Antibody variants against an acidic patch of actinodefensin-associated protein B

This site on actinodefensin-associated protein B asks a binder to handle both kinds of charge in a small area. Glutamates and aspartates lie among hydrophobic side chains, next to a helix bearing several arginines. Covering charged groups strips away their water, a cost that a binder generally has to repay with hydrogen bonds or salt bridges.

Target sequence: MTAPARNPSGRFVLGPRVRLTWLPFGGAVLLNEKTLALAECVEEDAAVMGRLLAGERPDPGDPDVRRVVRDLLTSQWLVVTDEAK

Starting antibody Fv: VH: QVQLQQSGPRLVRPSQTLSLTCAISGDSVSSRSFGWSWIRQSPSRGLEWLGRTYLRLQWRNDYAVSVKSRITVNPDTSRNQFTLQLNSVTPEDTALYYCAREKIQYIAGFSSVINYWGQGTLVTVSS VL: QSALTQPASVSGSPGQSITISCTGTSSNIGGGKFVNWYQQHPDKAPKVLLYEDSERASGVSSRFSGSKSGNTASLTISGLQAEDQADYHCSSLDSSNRTVFGGGTKLTVL

All structures and changes in binding described here were predicted, and none was measured. HC and LC mark the antibody's heavy and light chains, each numbered sequentially rather than by an antibody scheme.

In the starting model, HC I107 in CDR-H3 nestled among target C41, D45, V68, D71 and L72 and made a backbone hydrogen bond to target W77. HC R56 paired with target E40, while HC S33 and HC K103 engaged target E44. LC E52 and LC E55 met the target's helical arginines, R66, R67 and R70.

1. HC L57F/I107K was predicted to bind far worse than the start, which remained the current lead. HC L57 in CDR-H2 had made no lasting contact, whereas HC I107 had been surrounded by target residues. The variant could not be placed reliably, so its contacts were unknown. Putting a charged lysine into a partly hydrophobic pocket was a plausible cause, although this trial alone could not separate the substitutions.

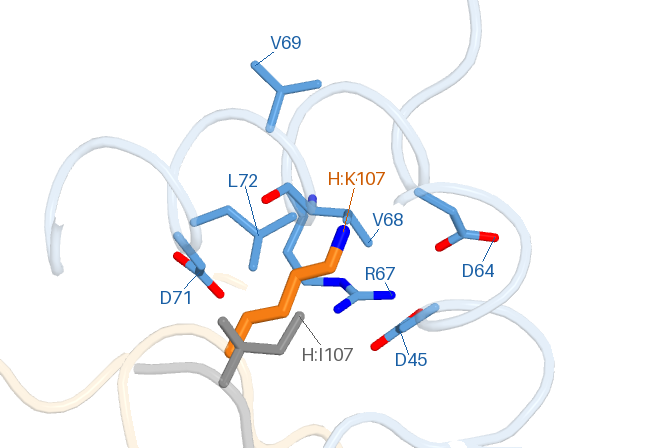
HC I107K laid onto the earlier pose near target D45, V68, D71 and L72, with the old side chain gray, the new one orange and target residues blue. In every panel, a dashed line is a polar contact in that particular model; only those that persist from model to model count as bonds in the text.

2. HC L57F alone was predicted to bind better and became the current lead. Where leucine had found no steady partner, phenylalanine lay against V29 and E40 on the target's strands, probably because the larger, flat ring could reach that surface. The result also pointed to HC I107K as the damaging half of the first trial.

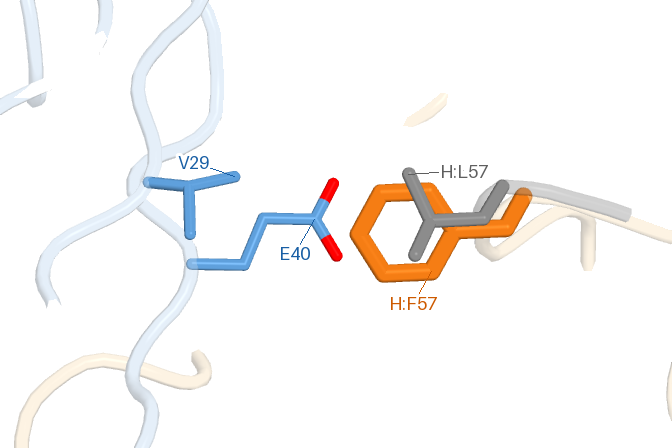
HC L57F beside target V29 and E40.

3. HC S33A, in CDR-H1, was predicted to be harmless but no improvement, and was not kept. The serine's hydrogen bond to target E44 gave way to a nonpolar contact with target V42. Elsewhere, HC R32 gained a salt bridge to target E40, and HC F57 reached target L38. These gains may have offset the lost bond.

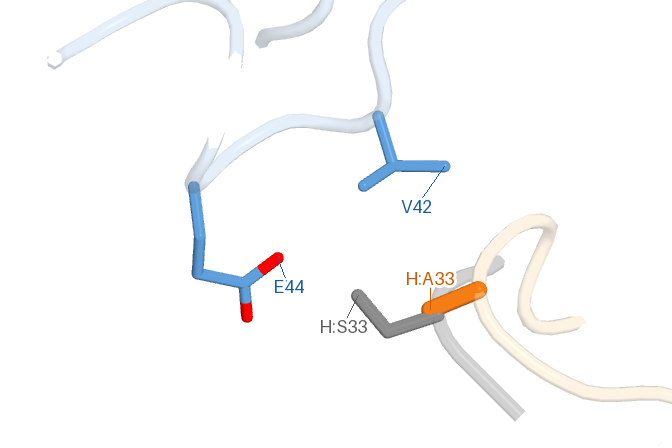
HC S33A with target V42 and E44.

4. HC S33H left predicted binding about the same, and the current lead stood. Histidine preserved the hydrogen bond to target E44 and also touched target V42. HC R32 gained a salt bridge to target E40, and HC Q105 a hydrogen bond to target R67. In exchange, HC K103 lost its bridge to target E44, while HC F57 and HC Y106 lost contact with target V29 and E40, respectively. The rearrangements appeared to cancel.

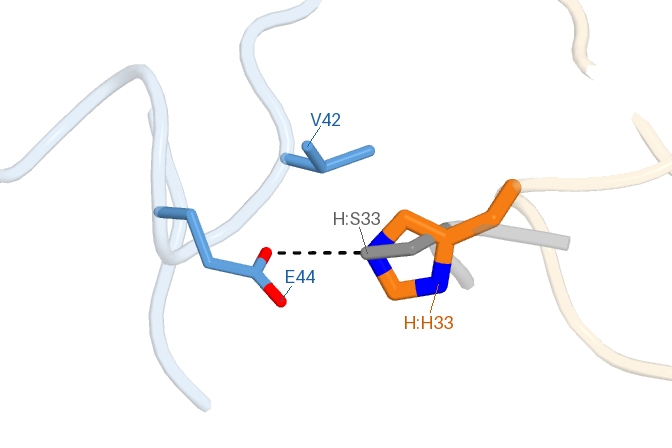
HC S33H with target V42 and E44.

5. HC Y106N/LC E52L was predicted to be very harmful and was dropped. HC Y106 in CDR-H3 had covered target E40 and V42, and LC E52 in CDR-L2 had formed salt bridges with target R67 and R70. No trustworthy pose emerged for the variant. Asparagine offers much less surface than tyrosine, and leucine cannot balance an arginine's charge, so either loss could have been responsible.

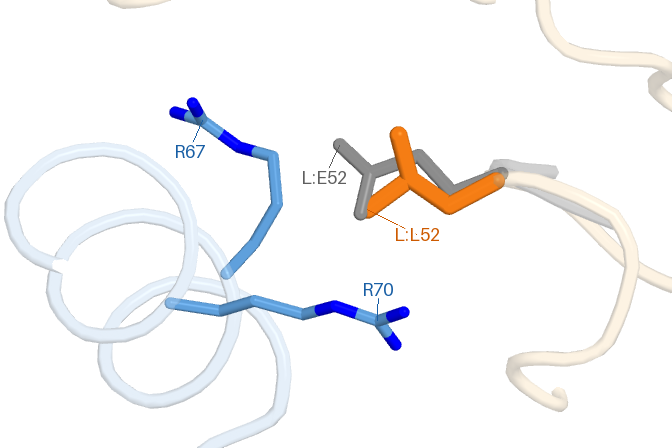
LC E52L with target R67 and R70.

6. HC R56Y/Q105Y was predicted to bind far better and became the current lead, with HC F57 retained. At HC 56 in CDR-H2, a salt bridge to target E40 was replaced by a tyrosine that rested against E40 and hydrogen-bonded to its backbone. HC Y105 in CDR-H3 lay along target R67, as glutamine had.

HC R32 now bridged to target E40 and HC F57 reached target L38, although HC Y106 drew back from target E40 and HC I107 from target V68. Satisfying both the backbone and the charge of that glutamate may have produced the gain, but neither substitution was tested alone.

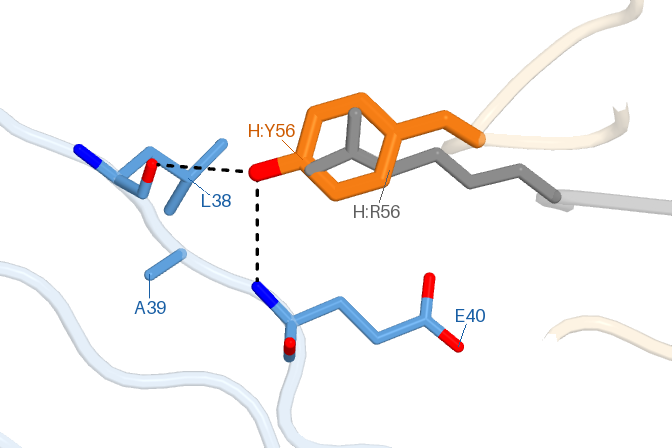
HC R56Y beside target L38, A39 and E40.

7. With HC Y56I, the antibody was predicted to bind far worse, so tyrosine stayed. Isoleucine only grazed target E40 and made no bond to its backbone. A short, branched hydrocarbon apparently lacked both the reach and the polar tip suited to this strand.

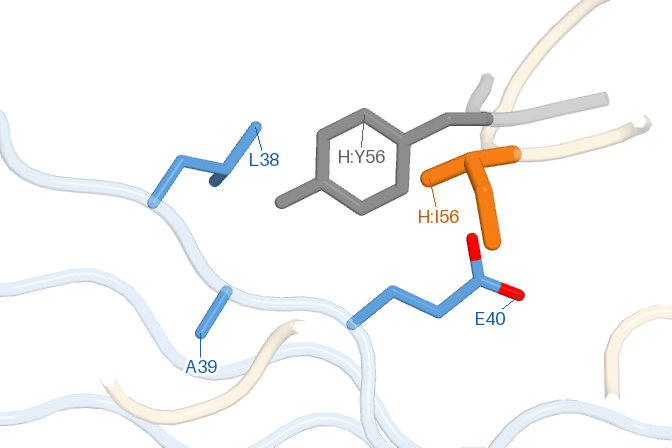
HC Y56I beside target L38, A39 and E40.

8. HC R32M/K103H was predicted to be strongly harmful and was discarded. In the current lead, HC R32 in CDR-H1 touched target F25 and paired with target E40, while HC K103 in CDR-H3 paired with target E44. The variant's position on the target was too uncertain to interpret. Methionine is neutral and histidine mostly so, which suggested a cost to removing two positive charges opposite an acidic surface, though their shares were unknown.

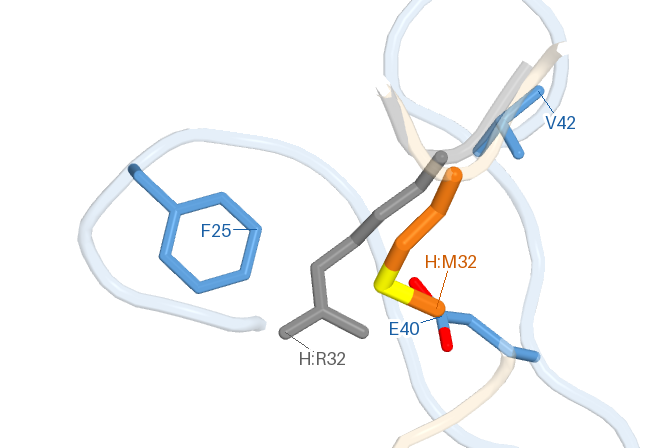
HC R32M laid onto the earlier pose near target F25, E40 and V42.

9. HC Y105H/Y106F was predicted to be helpful, and both substitutions entered the current lead. Histidine stayed against target R67 and added a hydrogen bond to it, as an unprotonated ring nitrogen can. At HC 106, phenylalanine merely brushed target A39 and E40, like the tyrosine before it. The new bond was the visible explanation, but removing the neighboring hydroxyl could also have contributed.

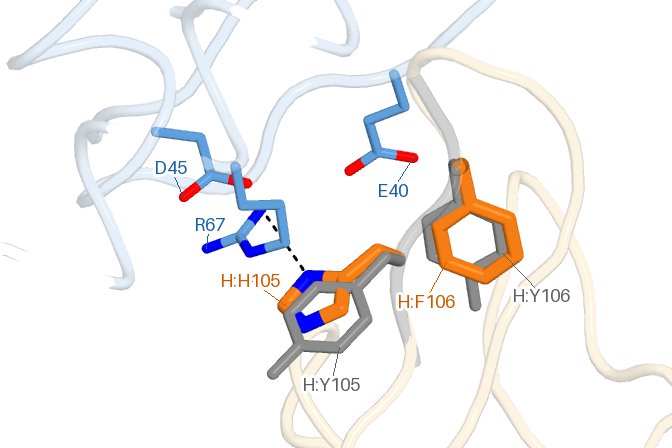
HC Y105H/Y106F with target E40, D45 and R67.

10. HC Y56R/R60K was predicted to bind worse and was not carried forward. Arginine at HC 56 still lay against target E40, but traded the backbone hydrogen bond for a salt bridge. Neither residue at HC 60, also in CDR-H2, had a persistent target contact. The loss therefore probably arose at HC 56, perhaps because HC R32 already supplied a countercharge for that glutamate.

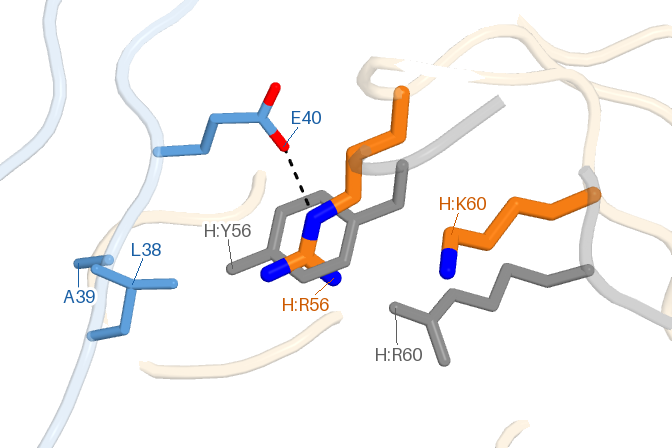
HC Y56R/R60K with target L38, A39 and E40.

11. HC Y56W was predicted to be very harmful, leaving the current lead unchanged. Tryptophan contacted target E40 and hydrogen-bonded to it, but no longer to its backbone, and HC F57 lost its own contact with that residue. The bulkier ring seemed to misplace the hydrogen-bond donor and disturb its neighbor.

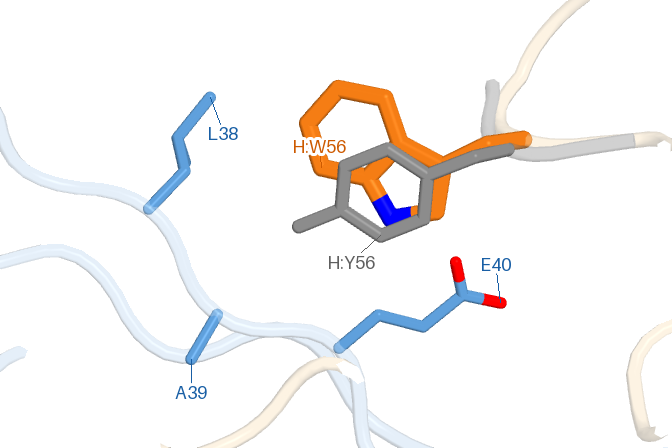
HC Y56W beside target L38, A39 and E40.

12. HC R32W/Y56R was predicted to bind worse and was set aside. Tryptophan at HC 32 touched target L23 instead of pairing with target E40. HC R56 took over that salt bridge, without tyrosine's packing or backbone bond. HC I107 regained target V68, while HC F57 lost target L38. The added hydrophobic contacts apparently did not compensate for a less complete hold on the glutamate.

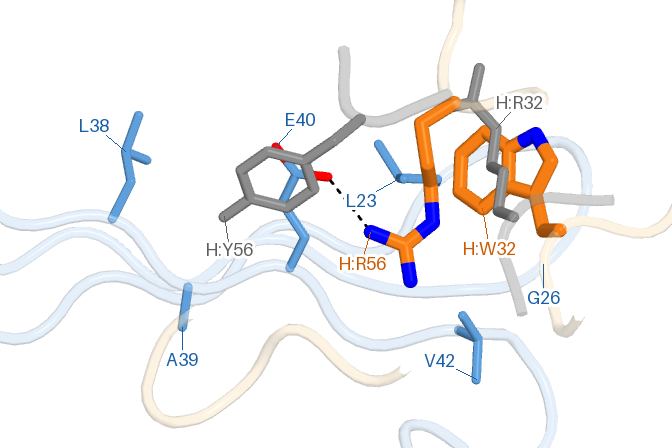
HC R32W/Y56R with target L23, L38, E40 and V42.

13. For HC R32G/H105Y, binding was predicted to be far worse, and neither substitution was kept. The replaced residues had supplied a salt bridge to target E40 and a hydrogen bond to target R67, and no dependable model showed what succeeded them. Tyrosine at HC 105 had been tolerated in an earlier lead, so suspicion fell more on glycine, which removes the charge and can loosen a loop.

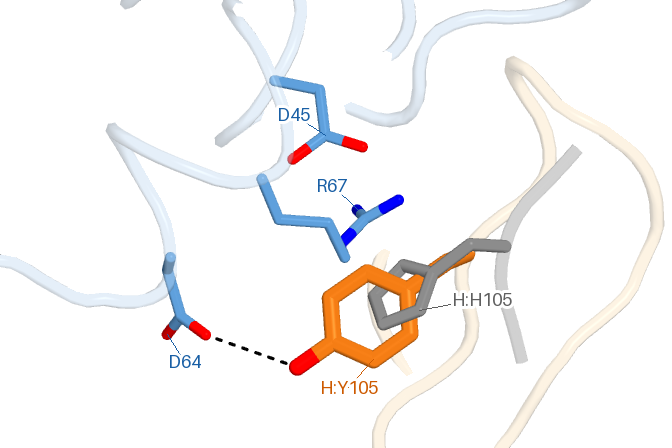
HC H105Y with target D45, D64 and R67.

14. HC Y56F/LC Y51M was predicted to bind far worse and was rejected. Phenylalanine still rested on target E40 but had no hydroxyl to bond to its backbone. The framework residue LC Y51 had only skimmed target P63, and methionine made no stable contact. The missing hydroxyl fitted the other results at HC 56, although a structural cost in the framework could not be excluded.

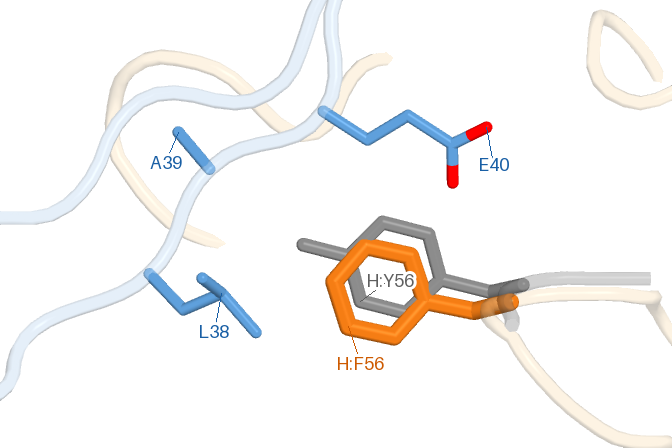
HC Y56F beside target L38, A39 and E40.

15. HC N115E/LC G31S was predicted to be neutral, and the current lead was retained. These positions, in CDR-H3 and CDR-L1 respectively, had no consistent contact with the target before or after, which probably explained why even an added charge mattered little.

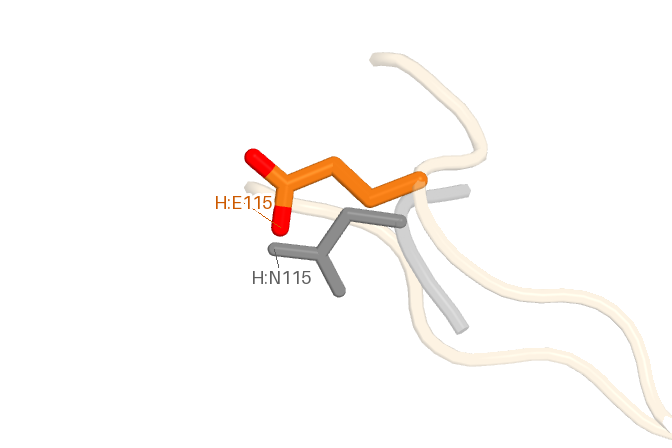
HC N115E, with no target residue near enough to be drawn.

The best design was the lead from trial 9, which carried HC R56Y/L57F/Q105H/Y106F and an unchanged light chain. It was predicted to bind far better than the start, and its interface was modelled with confidence.

Final sequence: VH: QVQLQQSGPRLVRPSQTLSLTCAISGDSVSSRSFGWSWIRQSPSRGLEWLGRTYLYFQWRNDYAVSVKSRITVNPDTSRNQFTLQLNSVTPEDTALYYCAREKIHFIAGFSSVINYWGQGTLVTVSS VL: QSALTQPASVSGSPGQSITISCTGTSSNIGGGKFVNWYQQHPDKAPKVLLYEDSERASGVSSRFSGSKSGNTASLTISGLQAEDQADYHCSSLDSSNRTVFGGGTKLTVL

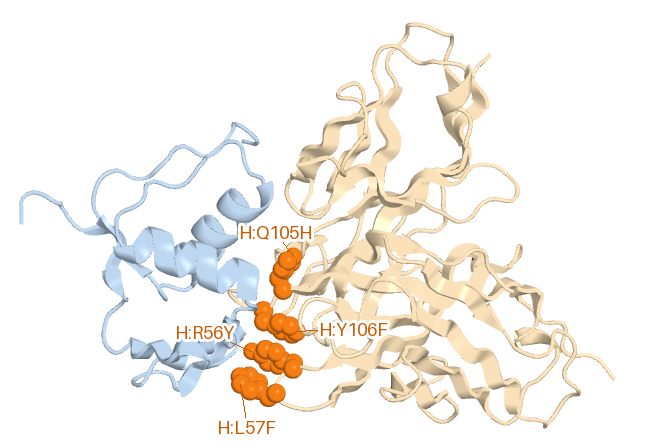
The final complex, with the target pale blue, the antibody pale orange and side chains that differ from the start as orange spheres.

The predictions favored a binder that engaged target E40 in several ways at once: tyrosine at HC 56 bonding to its backbone, arginine at HC 32 meeting its charge, and phenylalanine at HC 57 covering it and target L38. Isoleucine and tryptophan were poor replacements at HC 56, and variants carrying arginine or phenylalanine there also lost ground, though always alongside another substitution.

In CDR-H3, the models favored isoleucine at HC 107 against target C41 and L72, and histidine at HC 105 bonding to target R67, tested together with phenylalanine at HC 106. The best model also matched charges around this core, with HC K103 opposite target E44, and LC E52 and LC E55 opposite target R70 and R66. HC 33 tolerated serine, alanine or histidine. The predictions argued against putting lysine in the HC 107 pocket, giving up the backbone bond at HC 56, or making paired substitutions that removed the charge at HC 32 or LC 52.